The starting design was a 68-residue helical minibinder that lay against its target, a Burkholderiales 5-formyltetrahydrofolate cyclo-ligase, with its first and third helices. All structures and outcomes described here were computed, and none was checked by experiment.

Target sequence: MSEPSSPPSATPPSPAPAAPAAGDDRAALRQRLLQARSAWAETPRFAPAQQQVQAQLMRALEKLEPHCLGVYWPLAGEFNPRDAALQAKALWGCRLALPFARKSPREMQFLAWDGETPSRQDECGILTAQGEPTVPDVVLVPCVGFTDEGFRLGYGGGYFDRYLAAHPEVTAVGLGWALGRLTEAELKPQAHDQPLVGVITEGDS

Starting binder sequence: MKKISKEEKKELYAFLRDLKRAAQNGDVDPEELEEVLEKYKKFVENNPDEEDLAELFEKVINYIKKSA

Predicted structure:
Amino acid sequence: MSEPSSPPSATPPSPAPAAPAAGDDRAALRQRLLQARSAWAETPRFAPAQQQVQAQLMRALEKLEPHCLGVYWPLAGEFNPRDAALQAKALWGCRLALPFARKSPREMQFLAWDGETPSRQDECGILTAQGEPTVPDVVLVPCVGFTDEGFRLGYGGGYFDRYLAAHPEVTAVGLGWALGRLTEAELKPQAHDQPLVGVITEGDS
Amino acid sequence: MKKISKEEKKELYAFLRDLKRAAQNGDVDPEELEEVLEKYKKFVENNPDEEDLAELFEKVINYIKKSA
């Protein structure tokens, strides 16, 4: 049973939601992929990879035509979606939202975001907006790992999984790196897992 | 030419998501696959400029076949 109280506001930058229980095969896989991503993010290939993902994301958003785009505030080593989100707002007038994760109970909502650098953190230590709760029609989902079919390995807190299960009308688009590609044998998706529409990477066409 | 509506795209994405989940669970029988193929054929005929959606639809069909 998870801790009932939220951590103090002074919780240092926690780059990820709470990890799953020890002994989870996904926990070991997640740790391996996060280490690989950290090493990858230190290479000269990281910046061009960001540019490739951003270009693909802009093409996808043009076709998806979001009224409200749920974005994430990037952790170290993730694709940074901020510029794409701001371009979508400027070019097409879509609204933006950032997630607010809470710990007791573990759940997530989206808050309206004006596109400016946020000044507060959610209960997991991630920067977030101060606007009103909203439900985006398109949500960007950061992926630690993924399959070609869009089954995703996240950070272990289950926040996006619970959100997407509660909002089956939302179109969910994954963002990740080629190094995070897994076979189904490696990921072992479960019967209740909901796949994303797809996952954009620096090498996908 | 009539552009696929945003609501129709949303419904298609949800349909394909549910199909991938069913395929992962081994829950798509041959009659269901025939229905999916007919829906795909109609989609391509009615939406010739939706190349990315058609490709996604094909990937889901191939996943169903591979999972059978």

Helix 1 supplied most of the interface. Binder Lys6 reached a polar site formed by target Glu65, His67 and Asp137, while binder Tyr13 covered target Leu64, Thr171 and Val197. Farther along, binder Arg17, Lys20, Arg21, Gln24 and Asn25 hydrogen-bonded to the backbone of target loops. From helix 3, Asp52 and Lys66 formed salt bridges with target Lys63 and Glu149, respectively, and Tyr63 lay against target Glu149, Phe151 and Glu184. Each trial modified the best design so far, termed the parent, and all substitutions were in the binder.

Trial 1 introduced Y13E, replacing the ring that covered target Leu64, Thr171 and Val197. Predicted affinity was far lower, and the binder could not be placed reliably. A carboxylate was probably a poor match for this largely nonpolar patch, where it would shed water without gaining a countercharge.

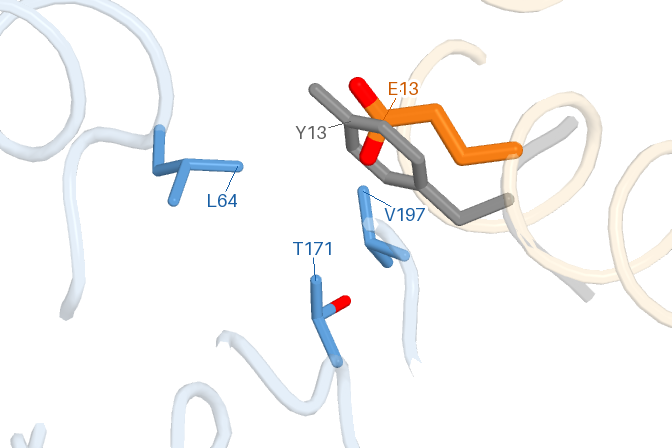
Y13E beside target Leu64, Thr171 and Val197, with the old side chain gray, the new one orange and target residues blue. Only one of the repeated predictions is pictured each time, with dashes for its possible hydrogen bonds; the description keeps to bonds found in a majority of the models.

In trial 2, K6Y removed a lysine that hydrogen-bonded to target His67 and the Glu65 backbone and formed a salt bridge with Asp137. The modelled interface deteriorated sharply, leaving no well-defined binding mode. A rigid, neutral ring presumably could not replace a flexible cation among these polar partners.

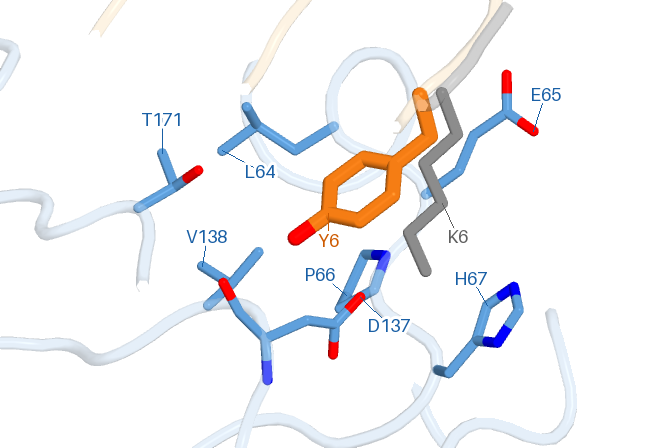
K6Y near target Glu65, His67 and Asp137.

Trial 3 combined K6N/Y13F/N25W/Y63L. In the parent, Lys6 occupied the polar site, Tyr13 covered the nonpolar patch, Asn25 bonded to the backbone of target Ala191, and Tyr63 bonded to target Glu184. The combination was computed to be strongly unfavorable, and its placement was uncertain. Several hydrogen-bonding groups changed together, so no single substitution could be blamed.

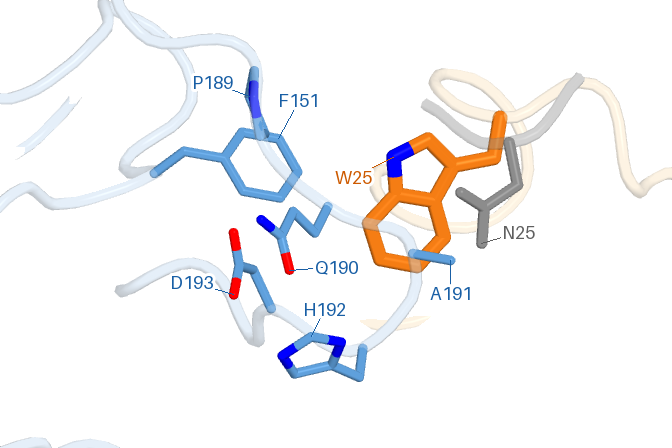
N25W beside the target loop from Pro189 to Asp193.

Trial 4 tested Y63N on helix 3, where the tyrosine rested against target Glu149 and Phe151 and hydrogen-bonded to Glu184. Predicted affinity was much lower, with no dependable model of the complex. Asparagine was likely too short to reach Glu184, and it offered no aromatic surface to Phe151.

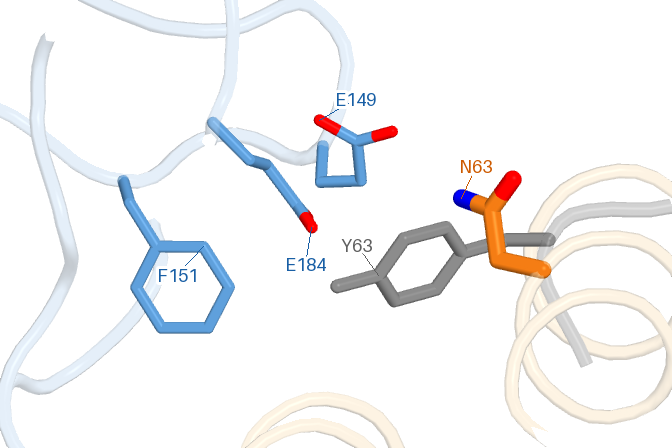
Y63N with target Glu149, Phe151 and Glu184.

In trial 5, K9Y replaced a helix 1 lysine that hydrogen-bonded to the backbone of target Lys63. The substitution was computed to be unfavorable. Tyr9 leaned against target Lys63 and Leu64, and the binder shifted. Binder Lys10 gained contacts with target Leu64, while binder Lys6 gained a salt bridge to target Glu65 but lost its hold on His67 and the Glu65 backbone. The disturbance at the polar site may have outweighed the gains.

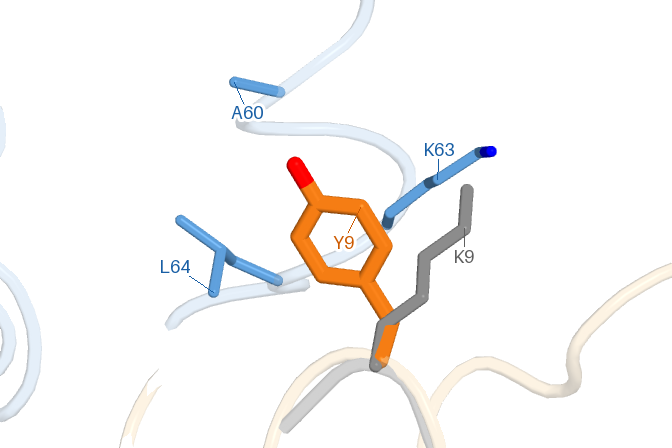
K9Y next to target Ala60, Lys63 and Leu64.

Trial 6 applied K3R/A14G/R17H/Q24N. Binder Lys3 and Ala14 only grazed target Glu65 and Pro168, respectively, whereas Arg17 engaged target Pro168 and Pro195, and Gln24 engaged target Phe151 and Pro189. The modelled interface deteriorated severely, and no clear orientation emerged. Shorter side chains at positions 17 and 24 may have missed their backbone partners, and glycine may have loosened the helix, but these effects were not separated.

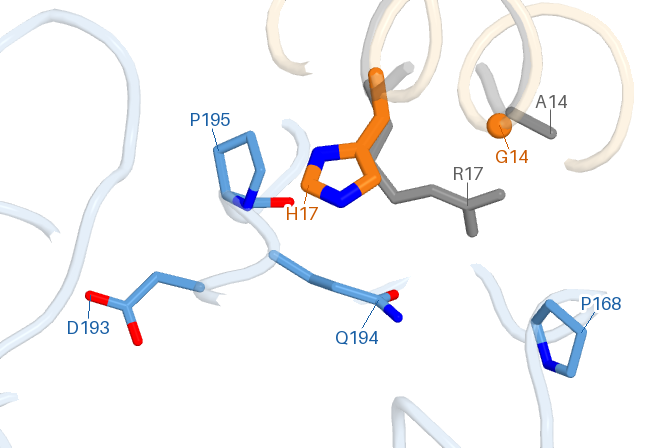
R17H and A14G facing target Pro168, Gln194 and Pro195.

Trial 7 examined K6N alone, altering the lysine held by target Glu65, His67 and Asp137. Predicted affinity was far lower than the parent's, and the binder's position was unresolved. Asparagine can still form hydrogen bonds, which suggested that this site also required reach, positive charge or both.

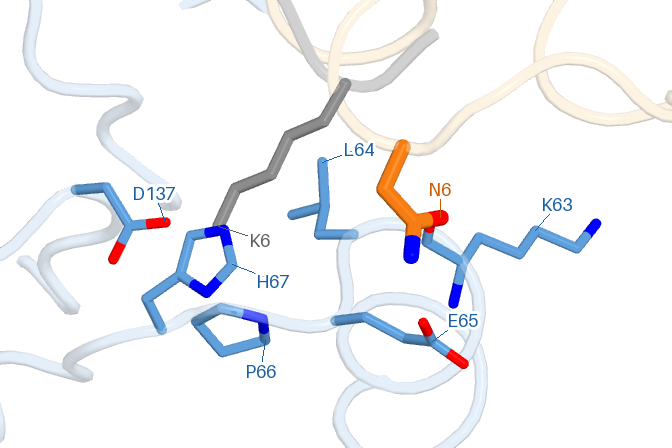
K6N alongside target Glu65, His67 and Asp137.

Trial 8 made Y13R/R21Y/N25E/D52Y. Besides Tyr13 on the nonpolar patch, it changed Arg21 and Asn25, both bonded to the backbone of target Ala191, and Asp52, the partner of target Lys63. This set was computed to be highly unfavorable and gave no trustworthy arrangement. A charge on the patch and the loss of a salt bridge were both plausible causes.

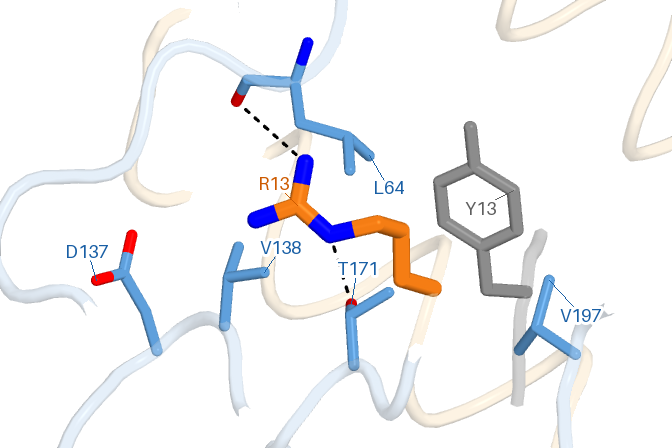
Y13R with target Leu64, Thr171 and Val197.

In trial 9, K3R/R17L/N25T/Y63V changed the peripheral loop residue Lys3 along with Arg17, Asn25 and Tyr63, which hydrogen-bonded to target Pro168, Ala191 and Glu184, respectively. The modelled interface deteriorated greatly, and new contacts could not be assigned. Leucine and valine side chains cannot form such bonds, and β-branched residues suit helices poorly, so either factor may have contributed.

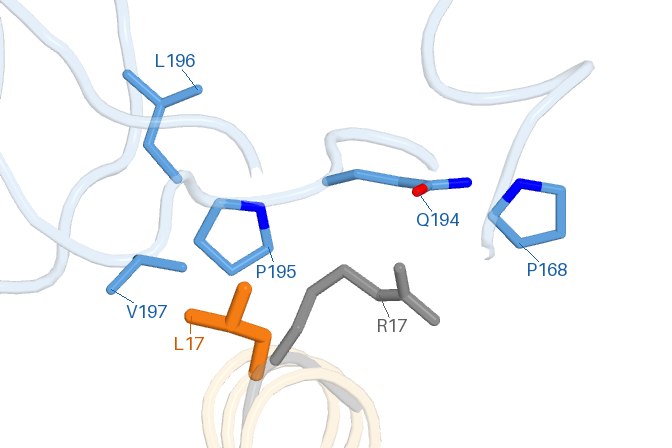
R17L near target Pro168 and Pro195.

Trial 10 introduced K6R at the lysine spanning target Glu65, His67 and Asp137. Predicted affinity was higher, and this variant became the parent. Arg6 preserved the hydrogen bonds and salt bridge and also lay against Glu65. Elsewhere, binder Lys9 gained a salt bridge to target Glu65, and binder Arg21 met target Gln194. Unlike tyrosine or asparagine, arginine retained both length and charge, and its broad guanidinium group probably filled the site better than lysine's amine.

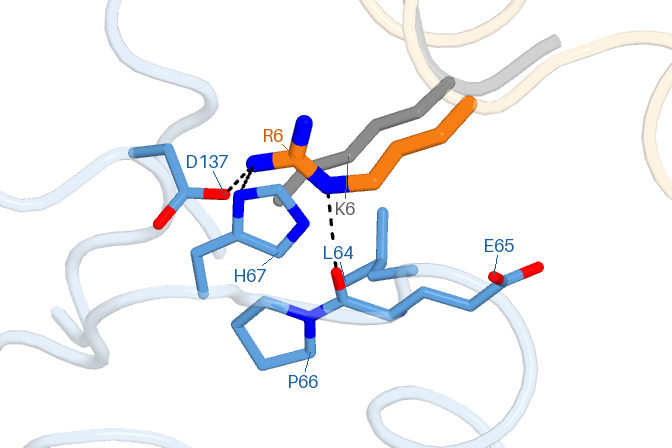
K6R among target Glu65, His67 and Asp137.

Trial 11 made the reverse exchange, R17K, at an arginine that bonded to the backbone of target Pro168 and rested on Pro168 and Pro195. It was computed to be strongly unfavorable. Lys17 kept the hydrogen bond and the Pro195 contact but no longer lay against Pro168, while binder Arg21 gained contact with Pro195. These modest differences did not explain so large an effect.

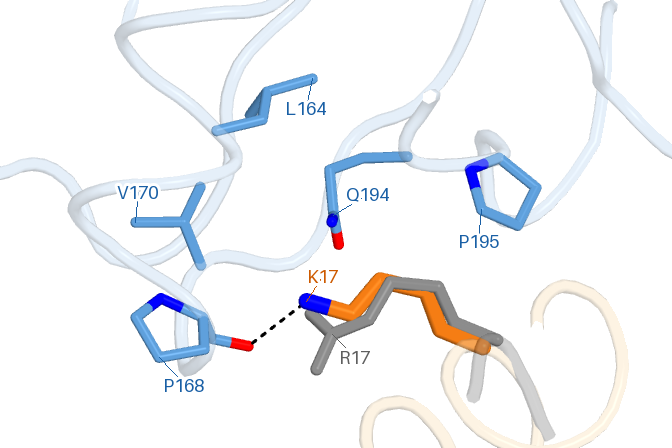
R17K with target Pro168, Gln194 and Pro195.

In trial 12, R17H altered the same arginine between the two target prolines. Predicted affinity was much lower, and the binder found no settled position. Histidine was probably too short to reach the Pro168 backbone. Together with the lysine result, this suggested a need for both the length of arginine and its flat, charged tip.

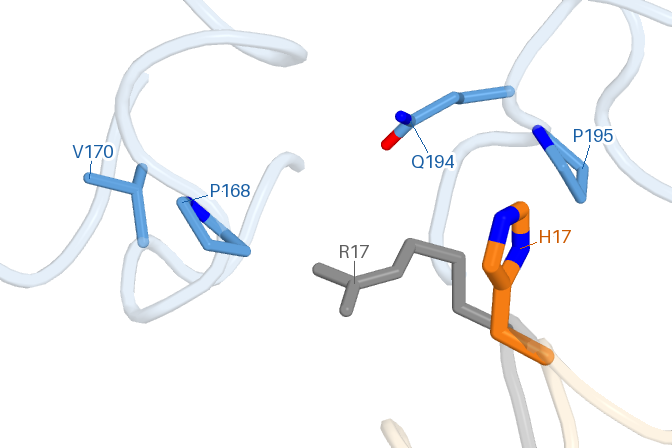
R17H beside target Pro168, Val170 and Pro195.

Trial 13 tested Y13H at the ring covering target Leu64, Thr171 and Val197. The modelled interface deteriorated markedly, with no reliable binding geometry. Histidine is aromatic but smaller and more polar, so, as with glutamate, the likely cause was inadequate nonpolar cover.

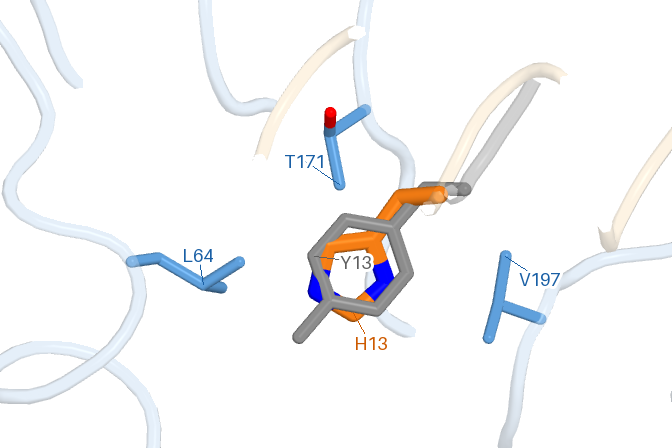
Y13H facing target Leu64, Thr171 and Val197.

Trial 14 introduced Q24Y near the end of helix 1, where the parent's glutamine touched target Phe151 and Pro189. The substitution was computed to be favorable and was carried forward with K6R. Tyr24 kept both contacts, extended to target Glu184 and hydrogen-bonded to the Pro189 backbone. An aromatic ring probably complemented the phenylalanine and proline surfaces better than an amide did.

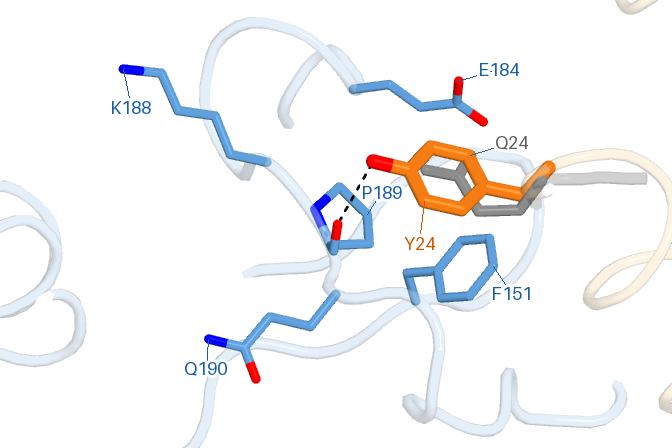
Q24Y with target Phe151, Glu184 and Pro189.

Trial 15 combined R6L/A14F/N25A/D52Y. Arg6 had occupied the polar site, Ala14 had brushed target Pro168, Asn25 had bonded to target Ala191, and Asp52 had paired with target Lys63. Predicted affinity was far lower, and the complex was poorly defined. Losing the cation at position 6 was a plausible cause given earlier trials, although its share was not isolated.

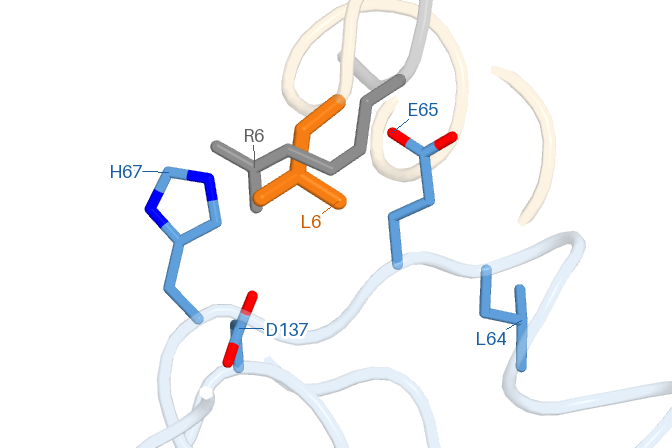
R6L near target Glu65, His67 and Asp137.

Trial 16 applied K9L/K10R/E50Q/L56Y. In the parent, Lys9 bonded to the backbone of target Lys63 and paired with target Glu65, while Lys10 made only glancing contact with target Asp137, Glu169 and Thr171. Binder Glu50, in a loop, had no lasting target partner, and Leu56 on helix 3 just reached target Val197. The modelled interface improved, and all four substitutions were kept. Leu9 rested on target Leu64, Arg10 bonded to the Leu64 backbone and paired with Asp137, and Tyr56 lay against Val197 and bonded to its backbone. Binder Arg6 switched its salt bridge from Asp137 to Glu65, and binder Arg21 lost contact with target His192. The added nonpolar cover and backbone bonds may have acted together, but none could be credited individually.

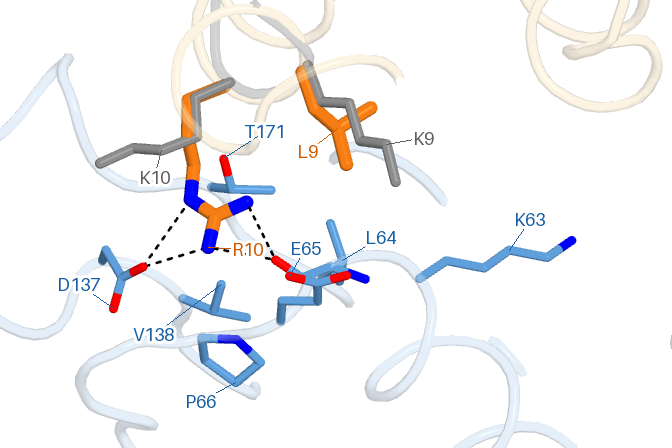
K10R and K9L beside target Leu64, Glu65 and Asp137.

The best design overall was that of trial 16, carrying K6R/K9L/K10R/Q24Y/E50Q/L56Y. Its interface was modelled with confidence, and its predicted affinity was far higher than that of the starting design.

Final binder sequence: MKKISREELRELYAFLRDLKRAAYNGDVDPEELEEVLEKYKKFVENNPDQEDLAEYFEKVINYIKKSA

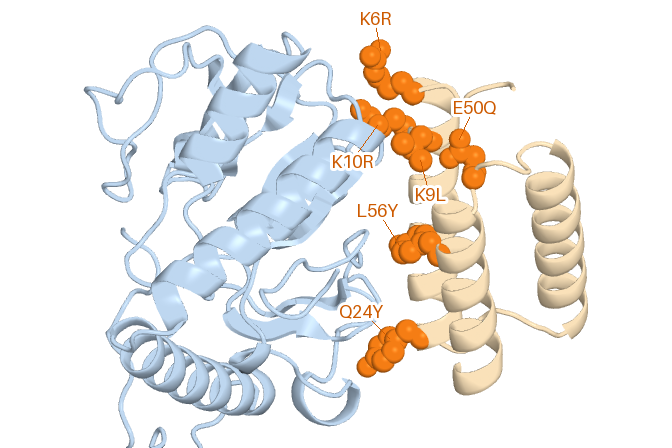
The final complex, with the target pale blue, the binder pale orange and side chains that differ from the start as orange spheres.

Against this target, the predictions favored long cationic side chains that reach exposed loop backbone, combined with tyrosines over the less polar surfaces. Binder position 6 needed length and positive charge at target Glu65, His67 and Asp137, and position 17 preferred arginine between target Pro168 and Pro195. Tyrosine was favored at position 13 over target Leu64 and Val197, and at positions 24 and 63 around target Phe151 and Glu184. Binder Leu9, Arg10 and Tyr56 were supported only as part of a group. Binder Lys20, bonded to the backbone of target Glu149, Leu196 and Val197, stayed in the interface along with Asn25 and Asp52, although none of these was tested alone. The changes to avoid, according to the predictions, were neutral residues at position 6, smaller polar or acidic residues at 13, a short amide at 63, tyrosine at 9, and histidine or even lysine at 17.